# Substitutions in a nanobody designed against a Chloroflexota cysteine hydrolase

The target was a cysteine hydrolase from a Chloroflexota bacterium, or possibly one domain of it. The site was a largely helical surface bordered by loops, where charged side chains surrounded a small nonpolar patch.

Target sequence: MAGELDPTRTCLLLFDTLNGYLKTQDRRLMPEFGPAVENMRLLIDAFRAEKAMIAYGIGAHRADMGMHKDIWTDTDNRLRPLAKPHWRPSVVAGQWSGQIVDELAARPEDFVVPKFRWSAFAHTYLDQALRVRGVDTLVLVGGSTDVGVAATAFSAHDLDYNLVIARDACTAHELDNHEQLMRRIFPRMARVRSTREVVAMLAR

The binder was a 116-residue nanobody, numbered sequentially here rather than by an antibody convention.

Starting sequence: QVQLQESGGGLVQPGGSLRLSCAASGDTSRIIAMGWYRQSPGKQRELVATISSDGDTYHVYSVKGRFTISRENAKNAWYLQMNSLKPEDTGVYYCHAFLRSGRDSWGQGTQVTVSS

Backbone model:
């Protein structure tokens, strides 16, 4: 495992690790996300120890949802539920809900990439930043597994990135979806590993 | 191998203070993060606080503002200052090291009891 990831060509990408998604109204980490957040911390520590690139994809929604259009879907897409006319987005740019959780705090040298759709690549500078830095490999974590993580994984595949997904550092509300993606879909485009396996792969 | 030894536990009244110490020996250059965990009676071991090799700290919500993790690199030692102790802080406290290999090293634990 050691040396399987080159720290100079590998970026840790944390997807939507934001207060509005991971914290309760009283600002505590939801217990069901505790293990995944601890694993994300271990990955941050490991990437910092190797001086490897760290990026955060953060949803940057307007409070008025002015960047979103009502679209026809068979089910609630959970961003704009049609059956809930007073619904507000879980994260709003510039508010506490849109800030990275304290548990996973960014440093000034990290890349904090505002995103506007499910994929961290859609209409963002992420691909440009990665290419300029000579990155060819992504370690993808965050949530949800079956929405933003999945959309980002498919984009990364279409852009020819080597992709590693840390299965135990991703969060999901639909655990069956998480398991199906990790077992059956993601292996076709990525190396699916545990957090501790990724740390060992990154070590000199 | 990294070996960890805790000290500083004991019995204390509510509102009191304790300082836990952890001394590391062996191949300590492999440590990338250090933590304190605790196990209350009848519960699973849970994180209390961490400190990275760069000095970044994190404290869980239930202890934030009361407990402070710190380190002393020259001694290969890490500390947990515990102030304003509550009965719910009672448990066995374990020193923890996360290594570059992706492995963990654990101390044997030190008992902290908070009761009147």
């Amino acid at each position: 495992m050691a040396g399987e990831l080159d720290p100079t060509r590998t970026c840790l990408l944390l997807f939507d690790t934001l207060n509005g998604y991971l914290k309760t109204q009283d600002r505590r980490l939801m217990p069901e996300f505790g293990p995944a957040v601890e694993n994300m911390r271990l990955l941050i520590d490991a990437f910092r120890a190797e001086k490897a690139m760290i990026a955060y994809g953060i949803g940057a929604h307007r409070a008025d949802m002015g960047m979103h259009k009502d679209i026809w879907t068979d089910t609630d897409n959970r961003l704009r539920p049609l059956a809930k006319p007073h619904w507000r987005p879980s994260v709003v740019a510039g508010q506490w809900s849109g800030q990275i959780v304290d548990e996973l705090a960014a440093r000034p040298e990290d890349f904090v990439v505002p995103k506007f759709r499910w994929s961290a690549f859609a209409h963002t500078y992420l691909d440009q930043a990665l290419r300029v830095r000579g990155v060819d490999t992504l370690v993808l974590v965050g949530g949800s597994t079956d929405v933003g993580v999945a959309a980002t994984a498919f984009s990364a595949h279409d852009l020819d990135y080597n992709l590693v997904i840390a299965r135990d550092a991703c969060t999901a509300h639909e655990l069956d979806n998480h398991e199906q993606l990790m077992r059956r879909i993601f292996p076709r485009m990525a190396r699916v590993r545990s957090t501790r396996e990724v740390v060992a792969m990154l070590a000199r | 191998q990294v070996q960890l030894q805790e000290s500083g536990g004991g019995l204390v009244q509510p509102g009191g203070s304790l300082r836990l110490s952890c001394a590391a020996s062996g191949d300590t250059s492999r440590i990338i993060a250090m933590g304190w965990y605790r196990q209350s009676p009848g519960k699973q071991r849970e994180l209390v606080a961490t400190i990275s090799s760069d000095g970044d700290t994190y404290h869980v919500y239930s202890v934030k503002g009361r407990f402070t993790i710190s380190r002393e690199n020259a001694k290969n030692a890490w500390y947990l200052q515990m102030n304003s102790l509550k009965p719910e802080d009672t448990g066995v406290y374990y020193c923890h090291a996360f290594l570059r290999s992706g492995r963990d090293s654990w101390g044997q634990g030190t008992q902290v009891t908070v009761s009147s």

Every structure and outcome below reflects a model's prediction of the interface, not an experiment. Each trial was compared with the parent sequence, meaning the best design up to that point.

## Trial 1: Tyr58Met

Tyr58, in the binder's CDR2, lay against the target's Glu103 and hydrogen-bonded to it. Replacing it with methionine was predicted to be neutral, and the parent sequence was retained.

Met58 still touched Glu103 without the hydrogen bond, while the binder's Phe98 lost contact with the target's Arg196. Neither lost interaction appeared essential.

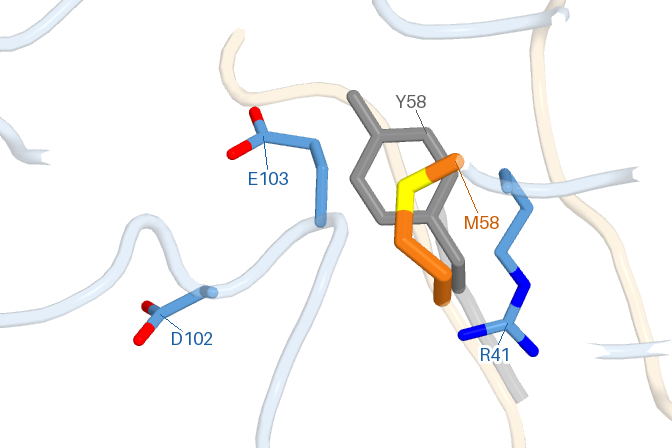
Tyr58Met near the target's Arg41, Asp102 and Glu103, with the old side chain gray, the new one orange and target residues blue. Here and below, any dashes link polar atoms that lie close in one sampled model; the text goes by what most predictions agree on, which may be fewer bonds.

## Trial 2: Ile32Leu and Thr50Gln

Ile32 in CDR1 rested on the target's Ala46 and Ala49, and Thr50 in CDR2 hydrogen-bonded to its Arg41. Together, the substitutions were predicted to weaken binding greatly and were discarded.

The model could not place this variant reliably. Leucine branches differently from isoleucine and glutamine is longer than threonine, so either might have spoiled a close fit.

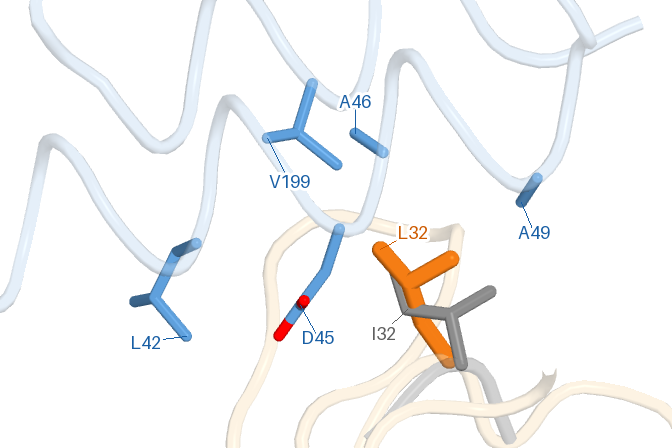
Ile32Leu beside the target's Leu42, Asp45, Ala46, Ala49 and Val199.

## Trial 3: Ala33Thr

Ala33 in CDR1 sat against the target's Asp45. With threonine there, predicted affinity increased substantially, and the variant became the parent sequence.

Thr33 hydrogen-bonded to Asp45, probably giving the carboxylate a partner that a methyl group could not supply. The binder's Ile32 and Ser52 also settled against Asp45, although Ile32 left Ala49.

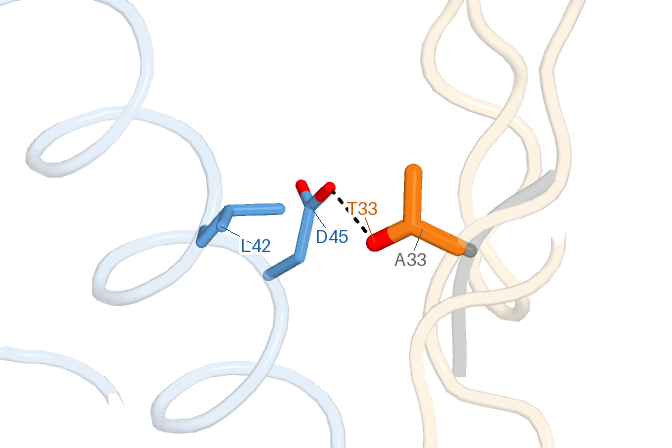
Ala33Thr with the target's Leu42 and Asp45.

## Trial 4: Ile32Pro and Asp54Ser

Ile32 now contacted the target's Asp45 and Ala46, while Asp54 in CDR2 lay against its Arg107 in a salt bridge. The modelled interface deteriorated sharply with this pair, which was not kept.

No dependable binding pose emerged. Proline may have distorted CDR1, and serine removed a charge, but their effects could not be separated.

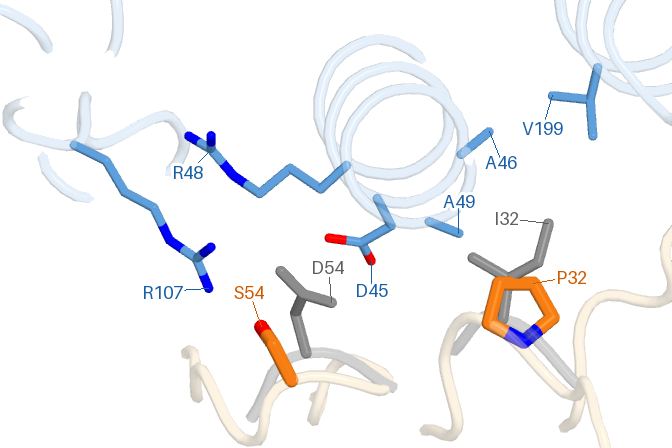
Ile32Pro and Asp54Ser, overlaid on the earlier design's pose, with the target's Asp45, Ala46, Arg48, Ala49, Arg107 and Val199.

## Trial 5: Thr57Ile

Thr57 in CDR2 had no consistent contact with the target. Isoleucine was superior by the score and was carried forward.

Ile57 made no lasting contact either, but the binder's Asp54 now touched the target's Arg48. The loop may have shifted subtly, though the contacts offered no direct explanation.

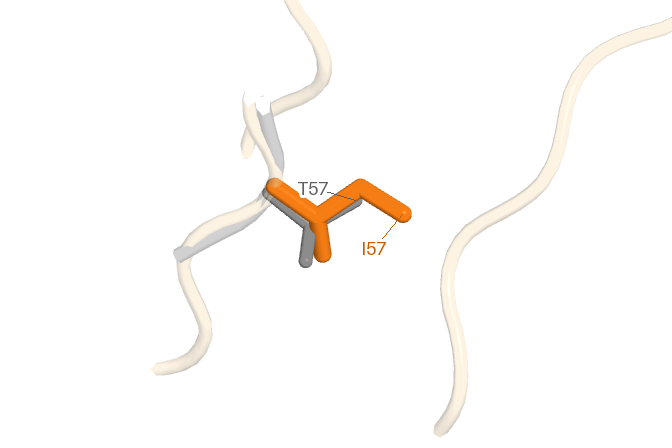
Thr57Ile, with no target residue close enough to be drawn.

## Trial 6: Thr33Ala

This substitution restored alanine at the position where Thr33 hydrogen-bonded to the target's Asp45. It was predicted to be deleterious, so threonine stayed.

Ala33 only grazed Asp45, and renewed contact between the binder's Ile32 and the target's Ala49 did not compensate. The reversal supported the inference that the hydroxyl mattered.

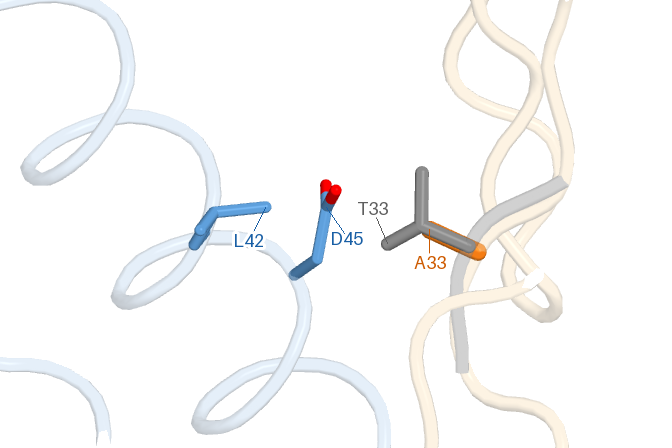
Thr33Ala next to the target's Leu42 and Asp45.

## Trial 7: Tyr58Glu and Arg100Thr

Tyr58 by now leaned on the target's Arg41 and Glu103. Arg100 in CDR3 formed a salt bridge with the target's Glu50, while lying near the like-charged Arg204. Predicted affinity decreased steeply, and both substitutions were dropped.

Glu58 touched only Glu103, bringing two acids together. Thr100 lost the salt bridge and merely brushed Val199, Ala200 and Ala203. Either electrostatic change could have been costly.

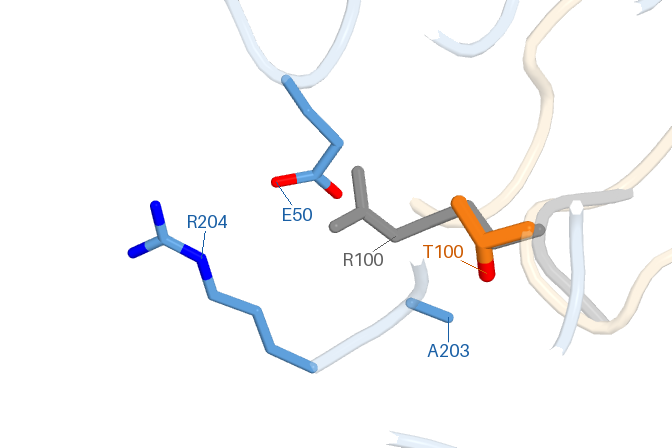
Arg100Thr with the target's Glu50, Ala203 and Arg204.

## Trial 8: Asp104Tyr

Asp104 in CDR3 made a salt bridge with the target's Arg196. Tyrosine was inferior by the score, leaving the parent sequence unchanged.

Tyr104 lay against Leu42 and Arg196, while the binder's Phe98 lost its Arg196 contact. The added aromatic packing apparently did not make up for the missing charge pair.

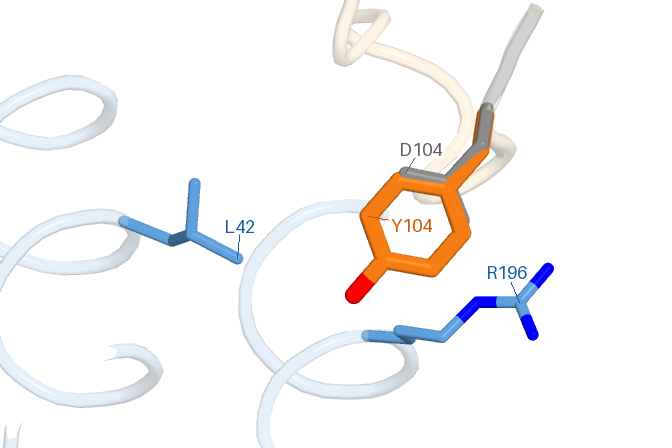
Asp104Tyr beside the target's Leu42 and Arg196.

## Trial 9: Phe98Tyr and Leu99Pro

In CDR3, Phe98 nestled against the target's Leu42, Arg196 and Val199, whereas Leu99 scarcely reached Val199. The pair was predicted to be strongly deleterious and was rejected.

The variant's placement was too uncertain for contacts to be read. A hydroxyl might have suited the greasy patch poorly, or proline might have bent the loop.

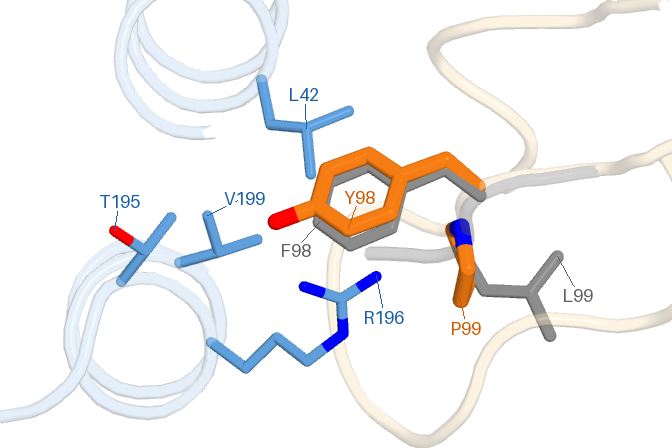
Phe98Tyr and Leu99Pro, overlaid on the earlier design's pose, with the target's Leu42, Thr195, Arg196 and Val199.

## Trial 10: Ser53Trp

Ser53 in CDR2 made only glancing contact with the target's Ala49. With tryptophan, the modelled interface deteriorated severely, and serine was retained.

Trp53 hydrogen-bonded to the backbone of Asp45 and covered Arg48 and Ala49. However, the binder's Ser52 left Asp45, and its Asp54 lost both the Arg48 contact and a backbone hydrogen bond to Arg107. The bulky ring probably gained its contacts by displacing its neighbors.

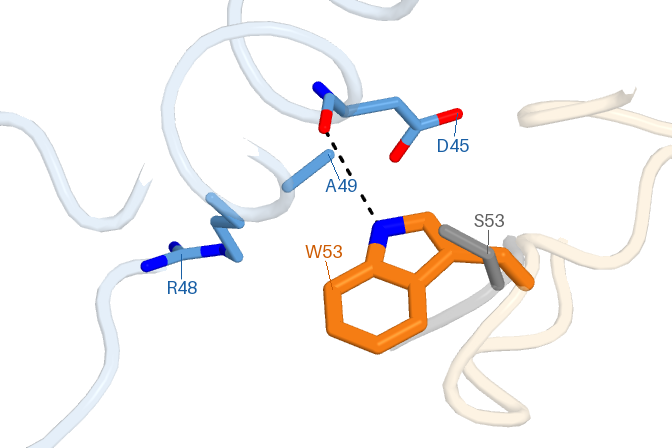
Ser53Trp with the target's Asp45, Arg48 and Ala49.

## Trial 11: Asp54Thr and Phe98Leu

Asp54 touched the target's Arg48 and held Arg107 through a salt bridge and a backbone hydrogen bond. Phe98 rested on the target's Leu42, Arg196 and Val199. These substitutions were predicted to strengthen binding, and both entered the parent sequence.

Thr54 replaced the salt bridge with a hydrogen bond and kept the other contacts. Leu98 kept phenylalanine's partners, and the binder's Thr33 gained contact with Leu42. The smaller leucine may have allowed closer seating, but neither substitution could be credited alone.

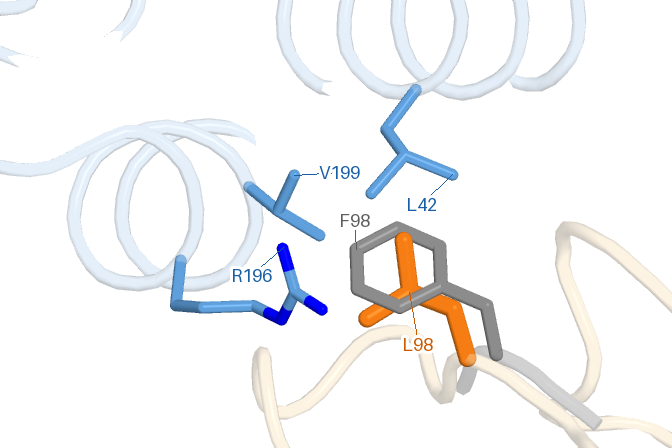
Phe98Leu against the target's Leu42, Arg196 and Val199.

## Trial 12: Asp56Val

Asp56 in CDR2 formed salt bridges with the target's Arg48 and Arg107, despite lying near the like-charged Asp45. Valine lowered predicted affinity and was not adopted.

Val56 hardly reached Arg48, and the binder's Thr54 lost both hydrogen bonds to Arg107. The aspartate likely helped position that arginine, and its attractions seemed to outweigh any repulsion from Asp45.

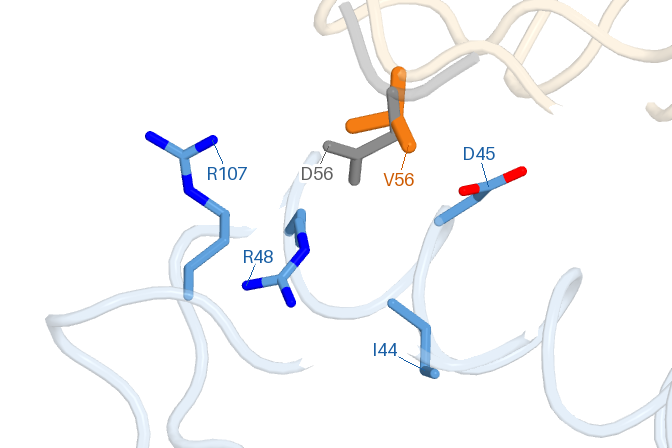
Asp56Val among the target's Ile44, Asp45, Arg48 and Arg107.

## Trial 13: Arg100Lys

The binder's Arg100 was paired with the target's Glu50. Lysine left predicted affinity essentially unchanged, so arginine remained.

Lys100 preserved the salt bridge, suggesting that a long, positive side chain mattered more than the particular charged group.

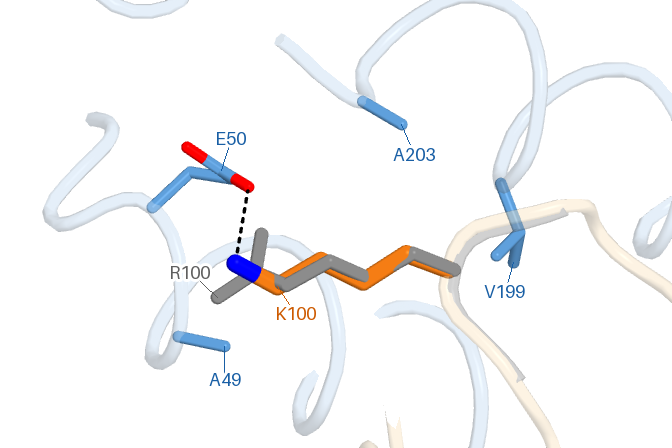
Arg100Lys near the target's Ala49, Glu50, Val199 and Ala203.

## Trial 14: Thr54Ile

The binder's Thr54 lay against the target's Arg48 and hydrogen-bonded to Arg107 through backbone and side chain. Isoleucine was predicted to weaken binding and was set aside.

Ile54 kept the Arg48 contact but lost the bonds to Arg107. Both residues are beta-branched, so the missing hydroxyl or the added bulk was the likely cause.

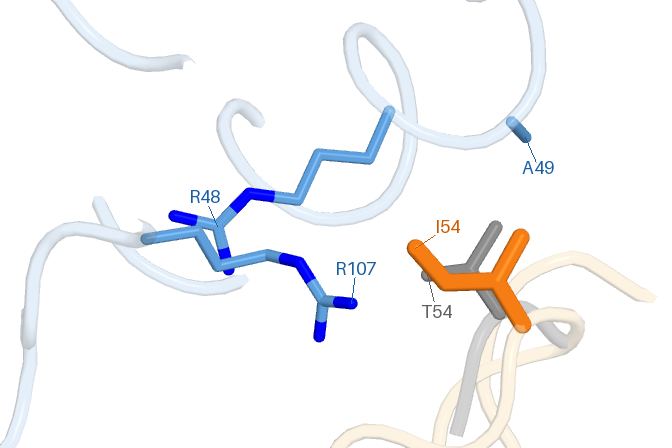
Thr54Ile with the target's Arg48, Ala49 and Arg107.

## Trial 15: Thr54Tyr and Leu99Arg

Thr54 again started with its contacts to the target's Arg48 and Arg107, and Leu99 with its faint touch on Val199. The double variant was far inferior by the score and went no further.

Tyr54 lay on Asp45 and Arg48 without bonding to Arg107, while Arg99 still only skimmed Val199. Losing Arg107 fitted the isoleucine result, although Arg99 might also have contributed.

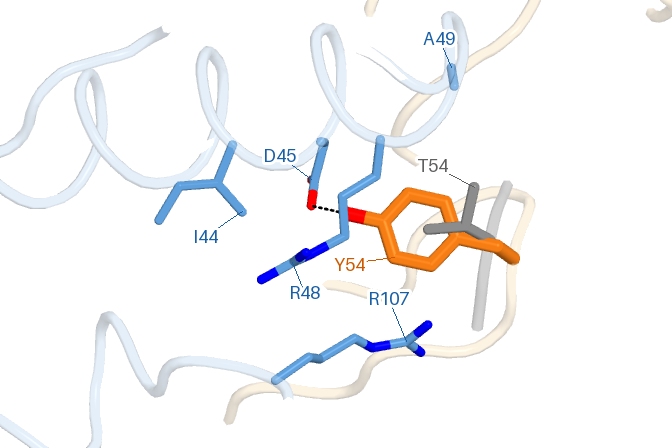
Thr54Tyr with the target's Ile44, Asp45, Arg48, Ala49 and Arg107.

## Trial 16: Tyr58Gln

The binder's Tyr58 rested on the target's Arg41 and Glu103. Glutamine was predicted to make little difference, and tyrosine was kept.

Gln58 retained both contacts and hydrogen-bonded to the backbone of Glu103, while the binder's Asp56 gained a salt bridge with Arg41. The contacts did not explain why these additions brought no gain.

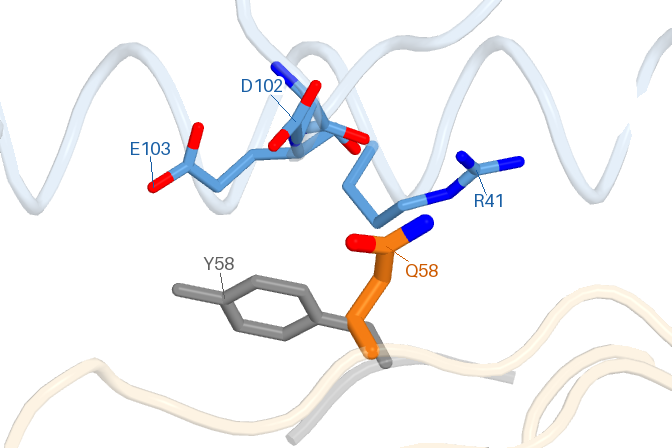
Tyr58Gln beside the target's Arg41, Asp102 and Glu103.

## The resulting design

The best design came from trial 11 and carried Ala33Thr, Asp54Thr, Thr57Ile and Phe98Leu. It was far superior to the starting nanobody by the score, and its interface was modelled with confidence.

Final sequence: QVQLQESGGGLVQPGGSLRLSCAASGDTSRIITMGWYRQSPGKQRELVATISSTGDIYHVYSVKGRFTISRENAKNAWYLQMNSLKPEDTGVYYCHALLRSGRDSWGQGTQVTVSS

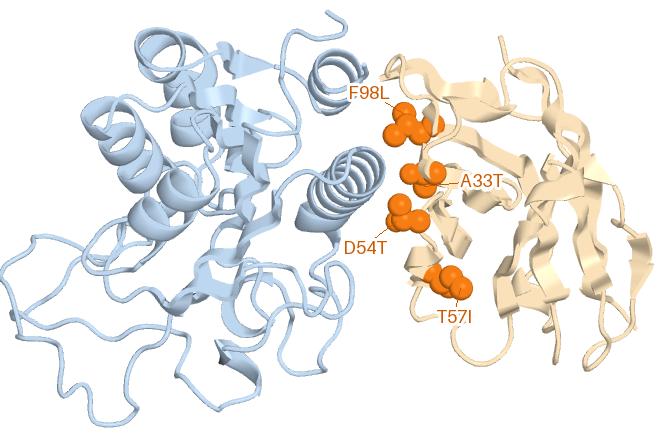
The final complex, with the target pale blue, the binder pale orange and the side chains that differ from the start as orange spheres.

## What this target wants from a binder

The predictions favored a small hydrogen-bond donor, threonine, at binder position 33, facing the target's Asp45. They also favored complementary charges: aspartate at 56 for the target's Arg48 and Arg107, aspartate at 104 for Arg196, and arginine or lysine at 100 for Glu50.

Binder position 54 was best served by a compact polar residue that bonded to the target's Arg107. Position 98 supplied a nonpolar side chain for Leu42 and Val199, with leucine favored in combination with Thr54. Isoleucine at 57 helped for unclear reasons, and position 58 accepted tyrosine, methionine or glutamine.

The predictions argued against a bulky ring at 53 and against trading the polar contacts at 33, 54, 56 or 104 for nonpolar packing. Replacing Ile32 or Thr50, placing an acid at 58 and putting proline in the contacting loops also looked risky, though these were tested only in pairs. Additional contacts were a poor bargain when they cost established polar interactions.